Mutational analysis of a minibinder against a DUF2380 protein

The target is a DUF2380 domain-containing protein from Pseudomonadota.

Target sequence: MGRNRKALLAALALLTAAVMGSPGSAAGAALRVAVADFDYSDTSGEPRDQAAEHAARVGAFAGILRQSLAEGGYSVVPLGCPESACSVGSLGPDALVAAARKAGARFLVYGGIHKMSTLIQWGKVQAVDLERDKLVLDRSITFRGDTDEAFRRAAGFVVQELEAAVPKP

Starting binder sequence: DEDFFVNFKQPSKEQREKILKEIKKNIKNKEPVQKIRDKLLKFVKENKPTLEELKKFFAKVVDKELKDQEDQFDVIPVEN

Backbone model:
Amino acid sequence: MGRNRKALLAALALLTAAVMGSPGSAAGAALRVAVADFDYSDTSGEPRDQAAEHAARVGAFAGILRQSLAEGGYSVVPLGCPESACSVGSLGPDALVAAARKAGARFLVYGGIHKMSTLIQWGKVQAVDLERDKLVLDRSITFRGDTDEAFRRAAGFVVQELEAAVPKP
Amino acid sequence: DEDFFVNFKQPSKEQREKILKEIKKNIKNKEPVQKIRDKLLKFVKENKPTLEELKKFFAKVVDKELKDQEDQFDVIPVEN
């Protein structure tokens, strides 16, 4: 009896320690974040038609931001945009903010990427606290490459910046 | 309020200089970046280009001079 109870209590202690070691599954009040579509422009002078490639990459970039924030415990809410992309360039700031408020977002993330040459990109990301009407992130970056991997690494960097600027969930 | 929203479509002339400065800090061989900067300053002084002309020249000279620096920087924050 006592030996079996001691082994059972030790197994329960290990299980409770493992459960306590997984805080991400015990989410508190969710912070609702909307991530807009990102604008893209190209002044590289590269003679190839790359519009479809860039649309896919910038879409994947925004997708990585949404997925990584959701994995970090934020409540990522979709934007409902009637007939155009949900980007600041397509809607303008007033309509984008209205869509974010209608979706119930507290934080709105938006930005754009610019291909400056065949080698380098420039990106700018802003995040707004819609409850306080305050800019909480204003980050410019430059990164090398017009590849899926380069955009993925840039998105990873931007996720770190967002998590530092937005309250933890 | 949305008054602090900015145009994300292109960096300014001043922002292009900041980008080059940050790249220069992050690479071992700084001579290509200094050469780009010198070419840009000369181009502006001699041609008084529009922003569109400057953008085209910037792209061309960056591609020429930074070609061999591909493994020396990745993602670099740039100050506003």

All structures and effects described here come from a structural model, and remain plausible but untested predictions.

The first trial puts glutamate in place of Phe5, valine in place of Gln15, tyrosine in place of Arg16 and phenylalanine in place of Ile23. In helix 1, Phe5 lies against target Val88, Pro93, Val97 and Tyr110, while the other three, in helix 2, meet target Trp122, Met116 and Thr142, respectively. Computed binding goes down. Val15 and Tyr16 keep their partners and Phe23 shifts to target Ile120, but Glu5 makes no lasting contact, probably because a carboxylate suits that hydrophobic patch poorly.

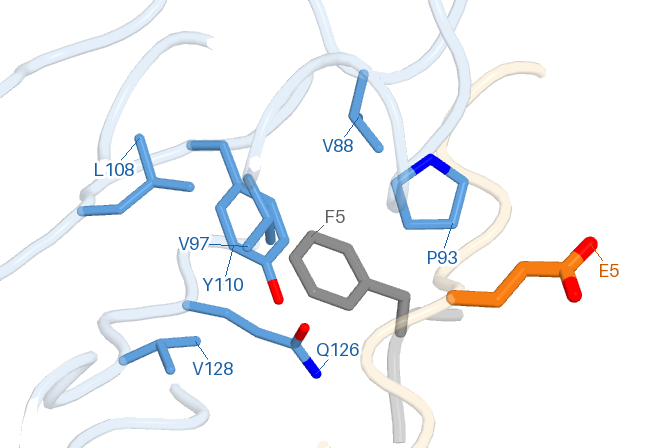
Glutamate in place of Phe5 near target Val88, Pro93 and Tyr110, with the old side chain gray, the new one orange and target residues blue. These views use one predicted model apiece and draw its polar contacts as dashes; the text goes by what most predictions agree on, which may be fewer bonds.

The second trial introduces leucine in place of Phe8, glutamate in place of Gln10, lysine in place of Arg16 and leucine in place of Lys67. Phe8, in helix 1, spans target Val88, Tyr110, Gly111, Gly112, Lys124 and Gln126. Gln10 meets target His114, Arg16 meets Met116, and Lys67 grazes Leu119 and Arg144. The variant ranks far lower. Glu10 retains its partner, but Leu8 reaches only Tyr110 and Lys124, suggesting that it fills the site poorly.

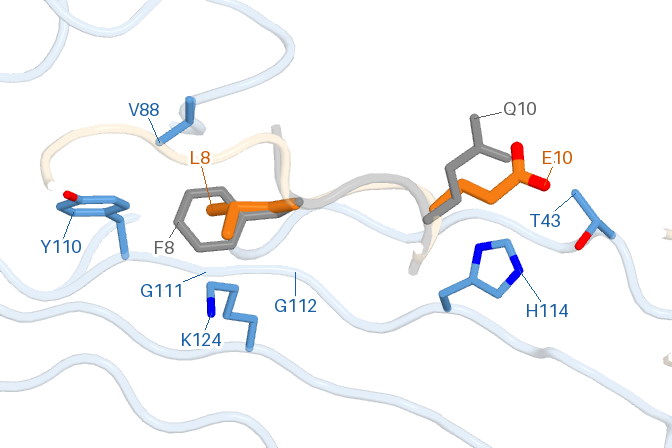
Leucine in place of Phe8 and glutamate in place of Gln10, with target Tyr110, His114 and Lys124.

Next come lysine in place of Glu2, which sits near the like charge of target Asp94, and leucine in place of Ala59, which rests against target Ser44 and Ser117 from helix 4. Predicted affinity decreases sharply. Lys2 finds no steady partner, Leu59 makes only glancing contact, and binder Phe58 loses target Met116 and Ile120. The larger side chain may keep helix 4 from seating closely.

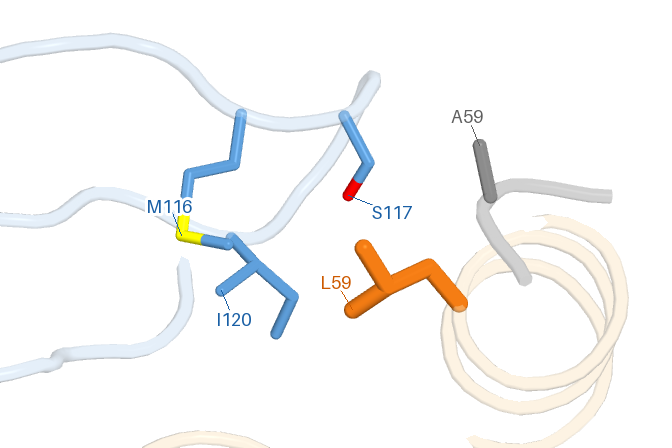
Leucine in place of Ala59 near target Met116, Ser117 and Ile120, with the old binder overlaid on the new pose.

The fourth trial tests aspartate in place of Phe8, at the site around target Tyr110, and aspartate in place of Glu70, a loop residue without a regular partner. The pair is predicted to destabilize the complex greatly, and no reliable binding mode emerges. Burying a short, charged side chain where the aromatic ring lay is the likelier cause.

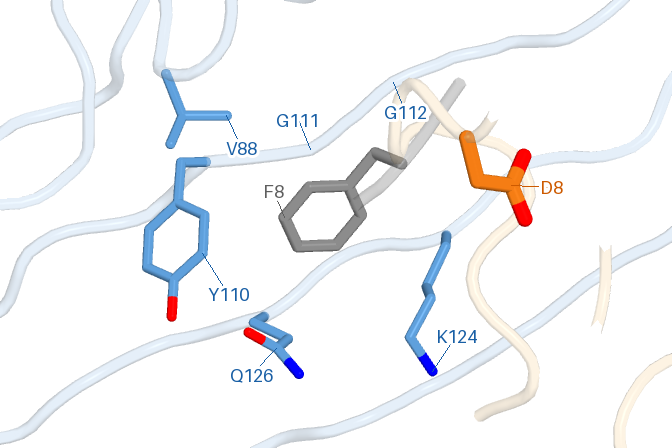
Aspartate in place of Phe8, overlaid on the earlier pose beside target Val88, Tyr110 and Lys124.

The fifth trial combines leucine in place of Lys9, glutamate in place of Arg16, tyrosine in place of Phe58 and glutamate in place of Asp63. The Lys9 backbone hydrogen-bonds to target Ser41, and Arg16 touches Met116. From helix 4, Phe58 covers target Met116 and Ile120, and Asp63 hydrogen-bonds to Ser117, Thr118 and the Leu119 backbone. This design is expected to be a much weaker binder, and the model cannot place it with confidence. Lengthening the aspartate could disrupt its bonds, and the tyrosine hydroxyl may suit its nonpolar surroundings badly.

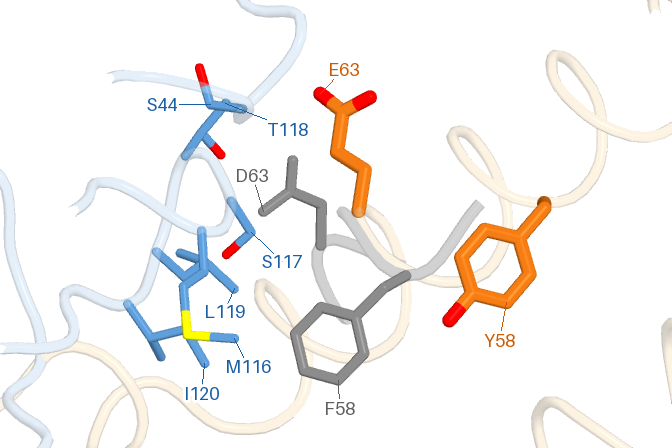
Glutamate in place of Asp63 and tyrosine in place of Phe58, overlaid on the earlier pose near target Met116 to Ile120.

The sixth trial pairs methionine in place of Phe5, on the patch around target Pro93, with proline in place of Glu79, a tail residue that brushes target Arg139. Predicted affinity increases, and this design becomes the current lead. Met5 keeps Pro93, Val97 and Tyr110, while Pro79 has no steady partner. The contacts do not explain the gain, although proline might stiffen the tail.

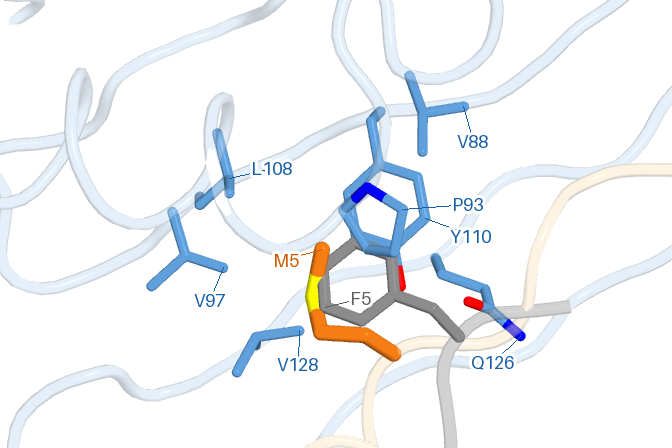
Methionine in place of Phe5, with target Pro93, Val97 and Tyr110.

To this lead, the seventh trial adds tryptophan in place of Phe4, glutamate in place of Leu66, asparagine in place of Gln69 and glutamate in place of Asn80. Phe4, in helix 1, contacts target Val128, Asp133 and Leu135. The Leu66 and Gln69 backbones bond to target Arg144, and the terminal Asn80 bonds to Lys124, Asp138 and Ser140. Computed binding goes down steeply, leaving no trustworthy pose. Extra bulk at position 4 or a negative charge beside Asp138 could be responsible.

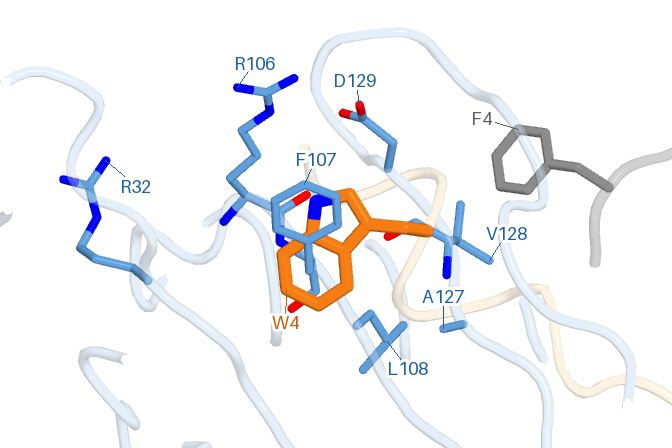
Tryptophan in place of Phe4, overlaid on the earlier pose near target Leu108 and Val128.

The eighth trial uses aspartate in place of Asn7, asparagine in place of Gln10, methionine in place of Ile23 and tryptophan in place of Phe73. Asn7 has no steady partner, Gln10 touches target His114, Ile23 touches Thr142, and Phe73, in the tail, lies against Phe143 and Arg144. The result ranks much lower. Met23 and Trp73 both reach target Ile120, whereas the shorter Asn10 nearly loses His114. These small shifts do not readily account for the drop.

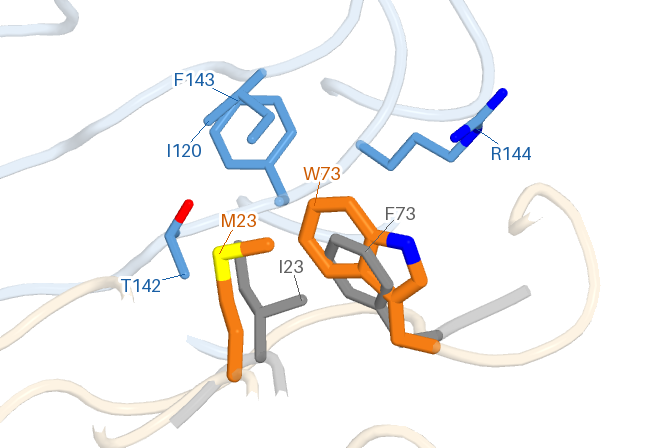
Tryptophan in place of Phe73 and methionine in place of Ile23, with target Ile120, Phe143 and Arg144.

The ninth trial brings glutamate in place of Arg16, arginine in place of Ala59, phenylalanine in place of Leu66 and asparagine in place of Phe73. Arg16 skims the target around His114, Ala59 sits against Ser44 and Ser117, the Leu66 backbone bonds to Arg144, and Phe73 covers Phe143 and Arg144. A far weaker binder is expected, with no dependable pose. Crowding at position 59 would fit the earlier leucine result, though losing the ring at 73 may also matter.

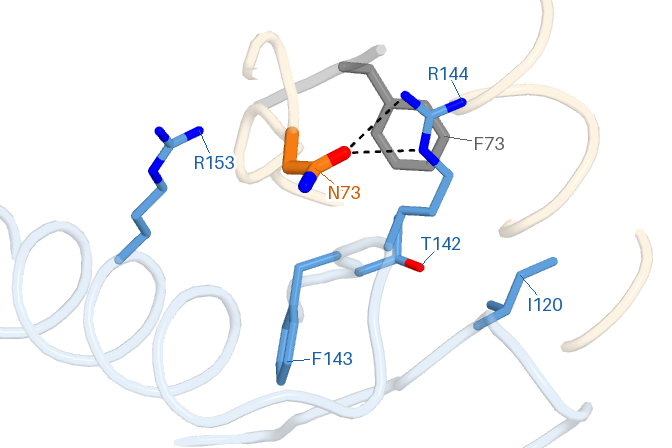
Asparagine in place of Phe73, with target Phe143 and Arg144.

The tenth trial sets asparagine in place of Ile76 and serine in place of Val78. These tail residues pair through their backbones with target Thr142 and Ser140, respectively, and also lie against that strand. Predicted affinity decreases greatly. Ser78 keeps its backbone pairing and adds hydrogen bonds, but Asn76 loses its own and hardly meets the target. Beta-branched, nonpolar side chains probably help hold the tail extended along the strand.

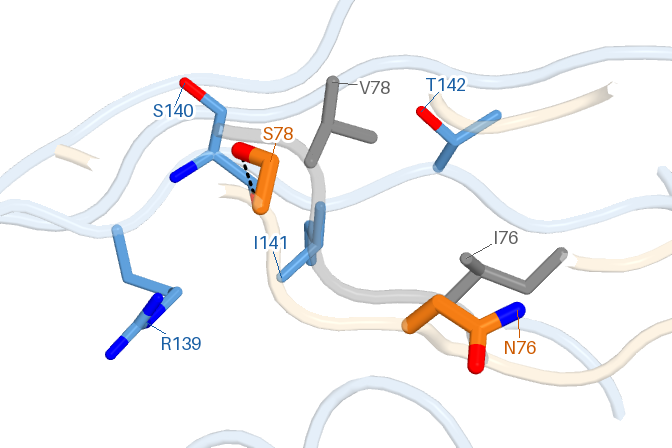
Serine in place of Val78 and asparagine in place of Ile76, along target Arg139 to Thr142.

The eleventh trial has leucine in place of Val6, leucine in place of Gln10, lysine in place of Arg16 and isoleucine in place of Val78. The original residues touch, in order, target Gln126, His114, the surface near Met116, and Ser140 to Thr142. The variant ranks lower. Ile78 preserves the strand pairing and Leu10 still meets His114, but Leu6 and Lys16 are disengaged. Binder Phe4 and Met5 also lose contacts, so the cost may lie in helix 1.

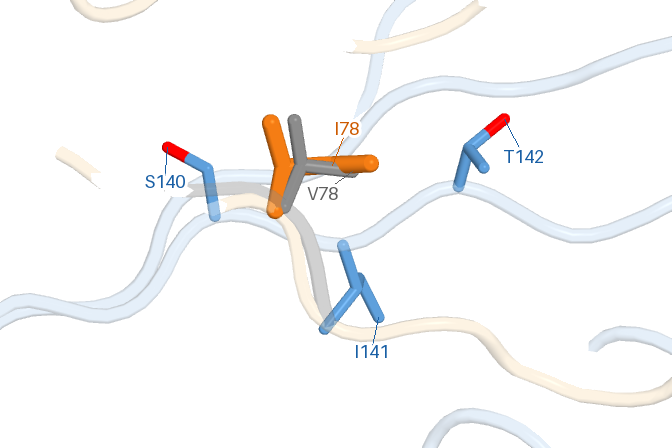
Isoleucine in place of Val78, with target Ser140, Ile141 and Thr142.

The twelfth trial places methionine in place of Phe8, leucine in place of Lys9, methionine in place of Ile23 and glutamine in place of Lys55. In the current lead, Phe8 touches target Val88 and Gly111, Lys9 has no steady partner, Ile23 meets Thr142, and Lys55, in helix 4, meets Thr43. The set is predicted to stabilize the complex and is carried forward. Met8 reaches target Tyr110, Gly111, Lys124 and Gln126, while Leu9 contacts Asp39 and Gly89 and bonds to Ser41 through its backbone. Gln55 keeps Thr43, and Met23 makes only light contact. Broader packing by helix 1 is a plausible reason, although no mutation is isolated.

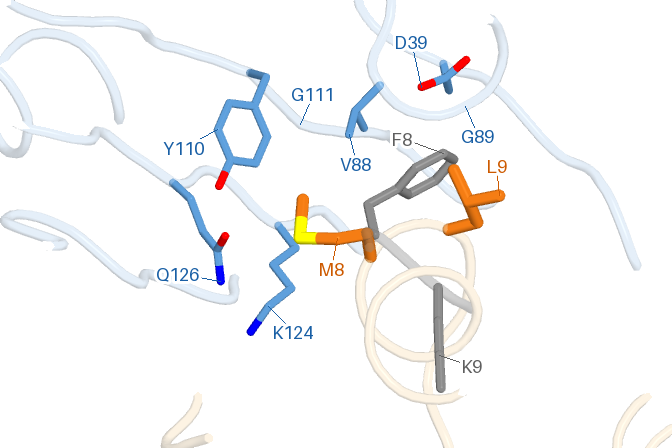
Methionine in place of Phe8 and leucine in place of Lys9, with target Asp39, Gly89, Tyr110 and Gln126.

The thirteenth trial tries glutamate in place of Asn7, which grazes target Trp122 and Lys124, and phenylalanine in place of Met8, at the Tyr110 site. Computed binding is essentially unchanged, and the current lead stays. Glu7 has no lasting contact, while Phe8 keeps the methionine's partners and adds target Val88. Either side chain seems to serve, so Met8 alone probably does not explain the preceding gain.

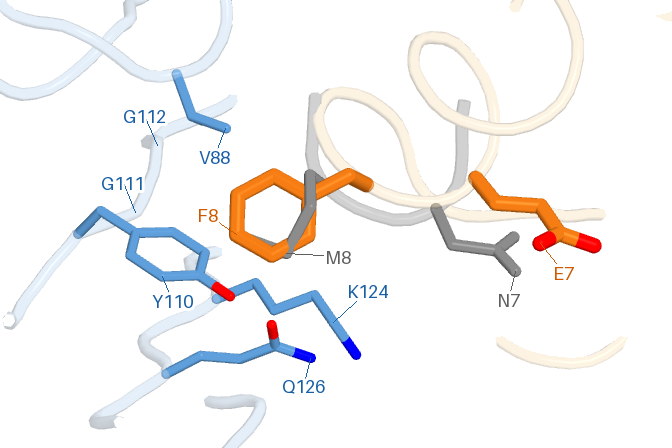
Phenylalanine in place of Met8 and glutamate in place of Asn7, with target Val88, Tyr110 and Lys124.

The fourteenth trial involves glutamine in place of Asp1, at the N terminus, and lysine in place of Glu52, in helix 4. Neither original residue steadily touches the target. The design ranks about level and is not adopted. The replacements also stay out of contact, which probably explains why their charge matters little.

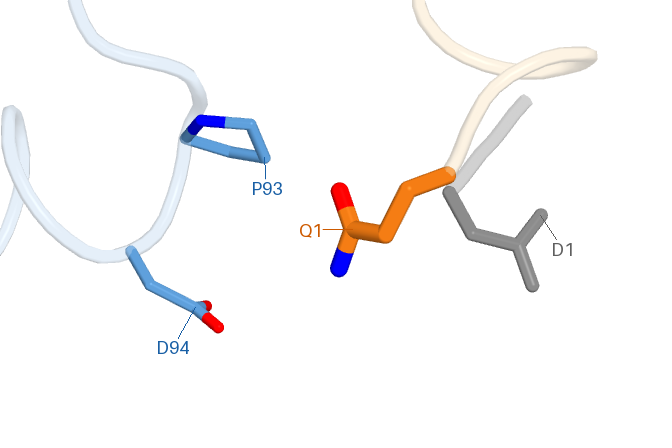
Glutamine in place of Asp1, with target Pro93 and Asp94.

The fifteenth trial takes tyrosine in place of Phe4, now against target Pro93 and Tyr110, and glutamine in place of Phe58, against Met116 and Ile120. Predicted affinity decreases drastically, and the pose becomes uncertain. Both mutations bring polar groups to largely hydrophobic contacts, and either could account for the loss.

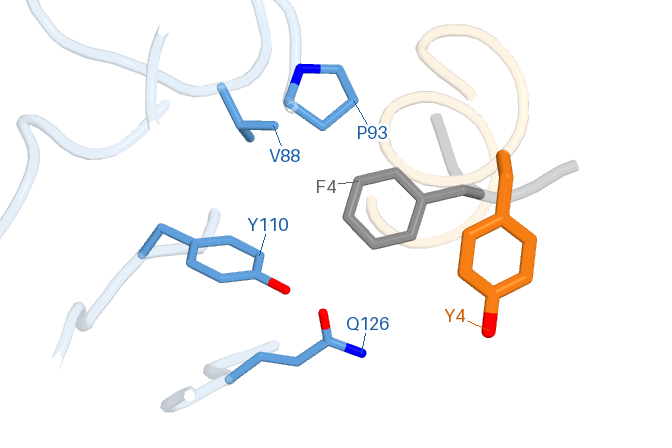
Tyrosine in place of Phe4, overlaid on the earlier pose near target Pro93 and Tyr110.

The sixteenth trial examines isoleucine in place of Pro11, glutamine in place of Arg16, methionine in place of Ile19 and lysine in place of Pro77. The loop residue Pro11 touches target His114, Met116 and Trp122, and Arg16 hydrogen-bonds to His114. Ile19, in helix 2, meets target Met116, Trp122 and Thr142, while Pro77 lies against Arg139 and Phe157. The variant is expected to be a weaker binder. Binder positions 10, 11 and 16 all lose His114, and Met19 trades Met116 for Ile120. Lys77 forms a salt bridge with target Glu161, but repulsion from Arg139 may offset it.

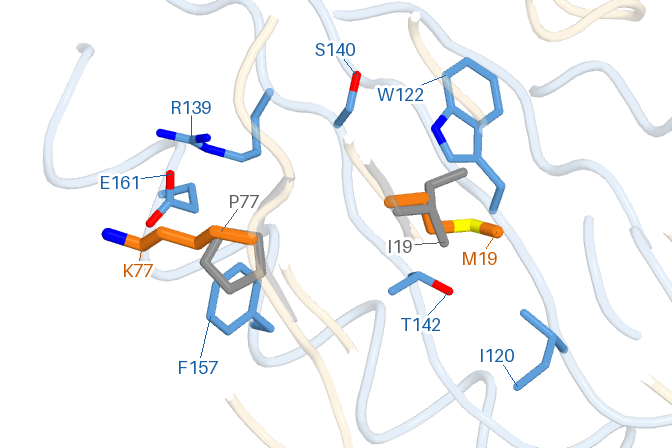
Lysine in place of Pro77 and methionine in place of Ile19, with target Trp122, Arg139, Phe157 and Glu161.

The seventeenth trial couples phenylalanine in place of Met8, beside target Tyr110, with tryptophan in place of Phe73, beside Phe143 and Arg144. Predicted affinity holds about steady, and the current lead is retained. Phe8 keeps most of its site, and Trp73 exchanges target Phe143 for Ile120. Tryptophan thus appears tolerated here, hinting that other mutations caused the drop in the eighth trial.

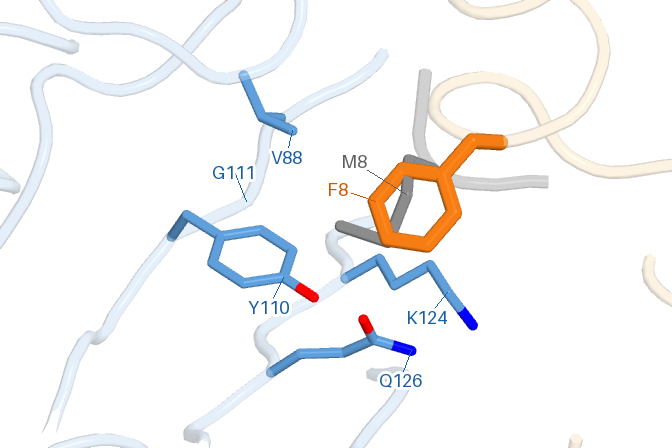
Phenylalanine in place of Met8, with target Tyr110, Lys124 and Gln126.

The eighteenth trial joins asparagine in place of Met8, isoleucine in place of Pro11, glutamine in place of Arg16 and histidine in place of Val75. Met8 occupies the target's Tyr110 site, Pro11 and Arg16 engage His114, and Val75 sits among Ile141, Ala154 and Phe157. The combination is predicted to destabilize the complex severely, and no convincing pose is found. Since Ile11 and Gln16 appeared in a milder loss, the polar replacements at 8 and 75 are the stronger suspects.

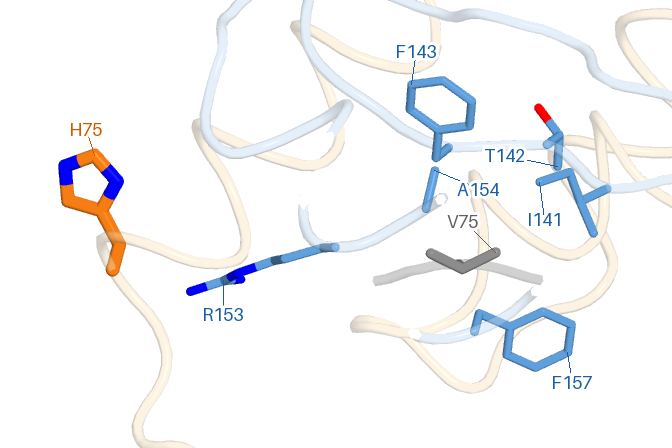
Histidine in place of Val75, overlaid on the earlier pose near target Ile141, Ala154 and Phe157.

The best design overall comes from the twelfth trial. It carries Met5, Met8, Leu9, Met23, Gln55 and Pro79, ranks higher than the starting binder and has a confidently predicted interface.

Final binder sequence: DEDFMVNMLQPSKEQREKILKEMKKNIKNKEPVQKIRDKLLKFVKENKPTLEELQKFFAKVVDKELKDQEDQFDVIPVPN

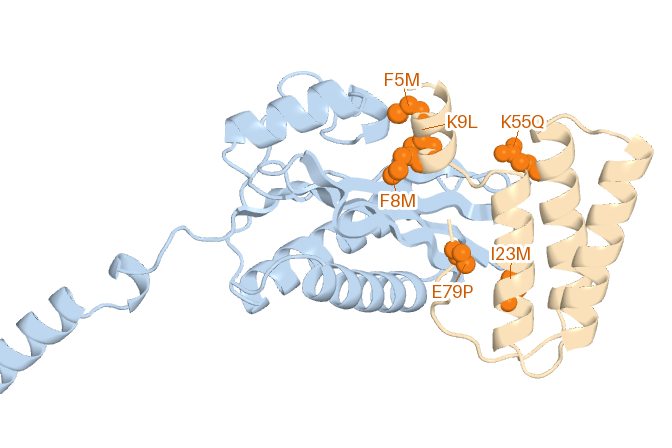
The final complex, with the target pale blue, the binder pale orange and side chains that differ from the start as orange spheres.

Although mutations made together leave individual roles uncertain, the predictions favor a binder that engages three regions. Helix 1 should present hydrophobic side chains to the target surface around Val88, Gly89 and Tyr110: phenylalanine at 4, methionine at 5, methionine or phenylalanine at 8, and leucine at 9. Around target His114 to Trp122, the preferred binder residues are Gln10, Pro11, Ile19 and Phe58, with a small residue at 59 and aspartate at 63 to hydrogen-bond to target Ser117 and Thr118. The tail should pair with the target strand from Ser140 to Thr142, using an aromatic residue at 73, nonpolar residues from 75 to 78 and asparagine at 80, with Asp74 forming a salt bridge to target Arg153. The predictions disfavor charged or polar side chains at the hydrophobic contacts, leucine at 8 and bulk at 59, whereas charge at binder positions 1 and 52 appears to matter little.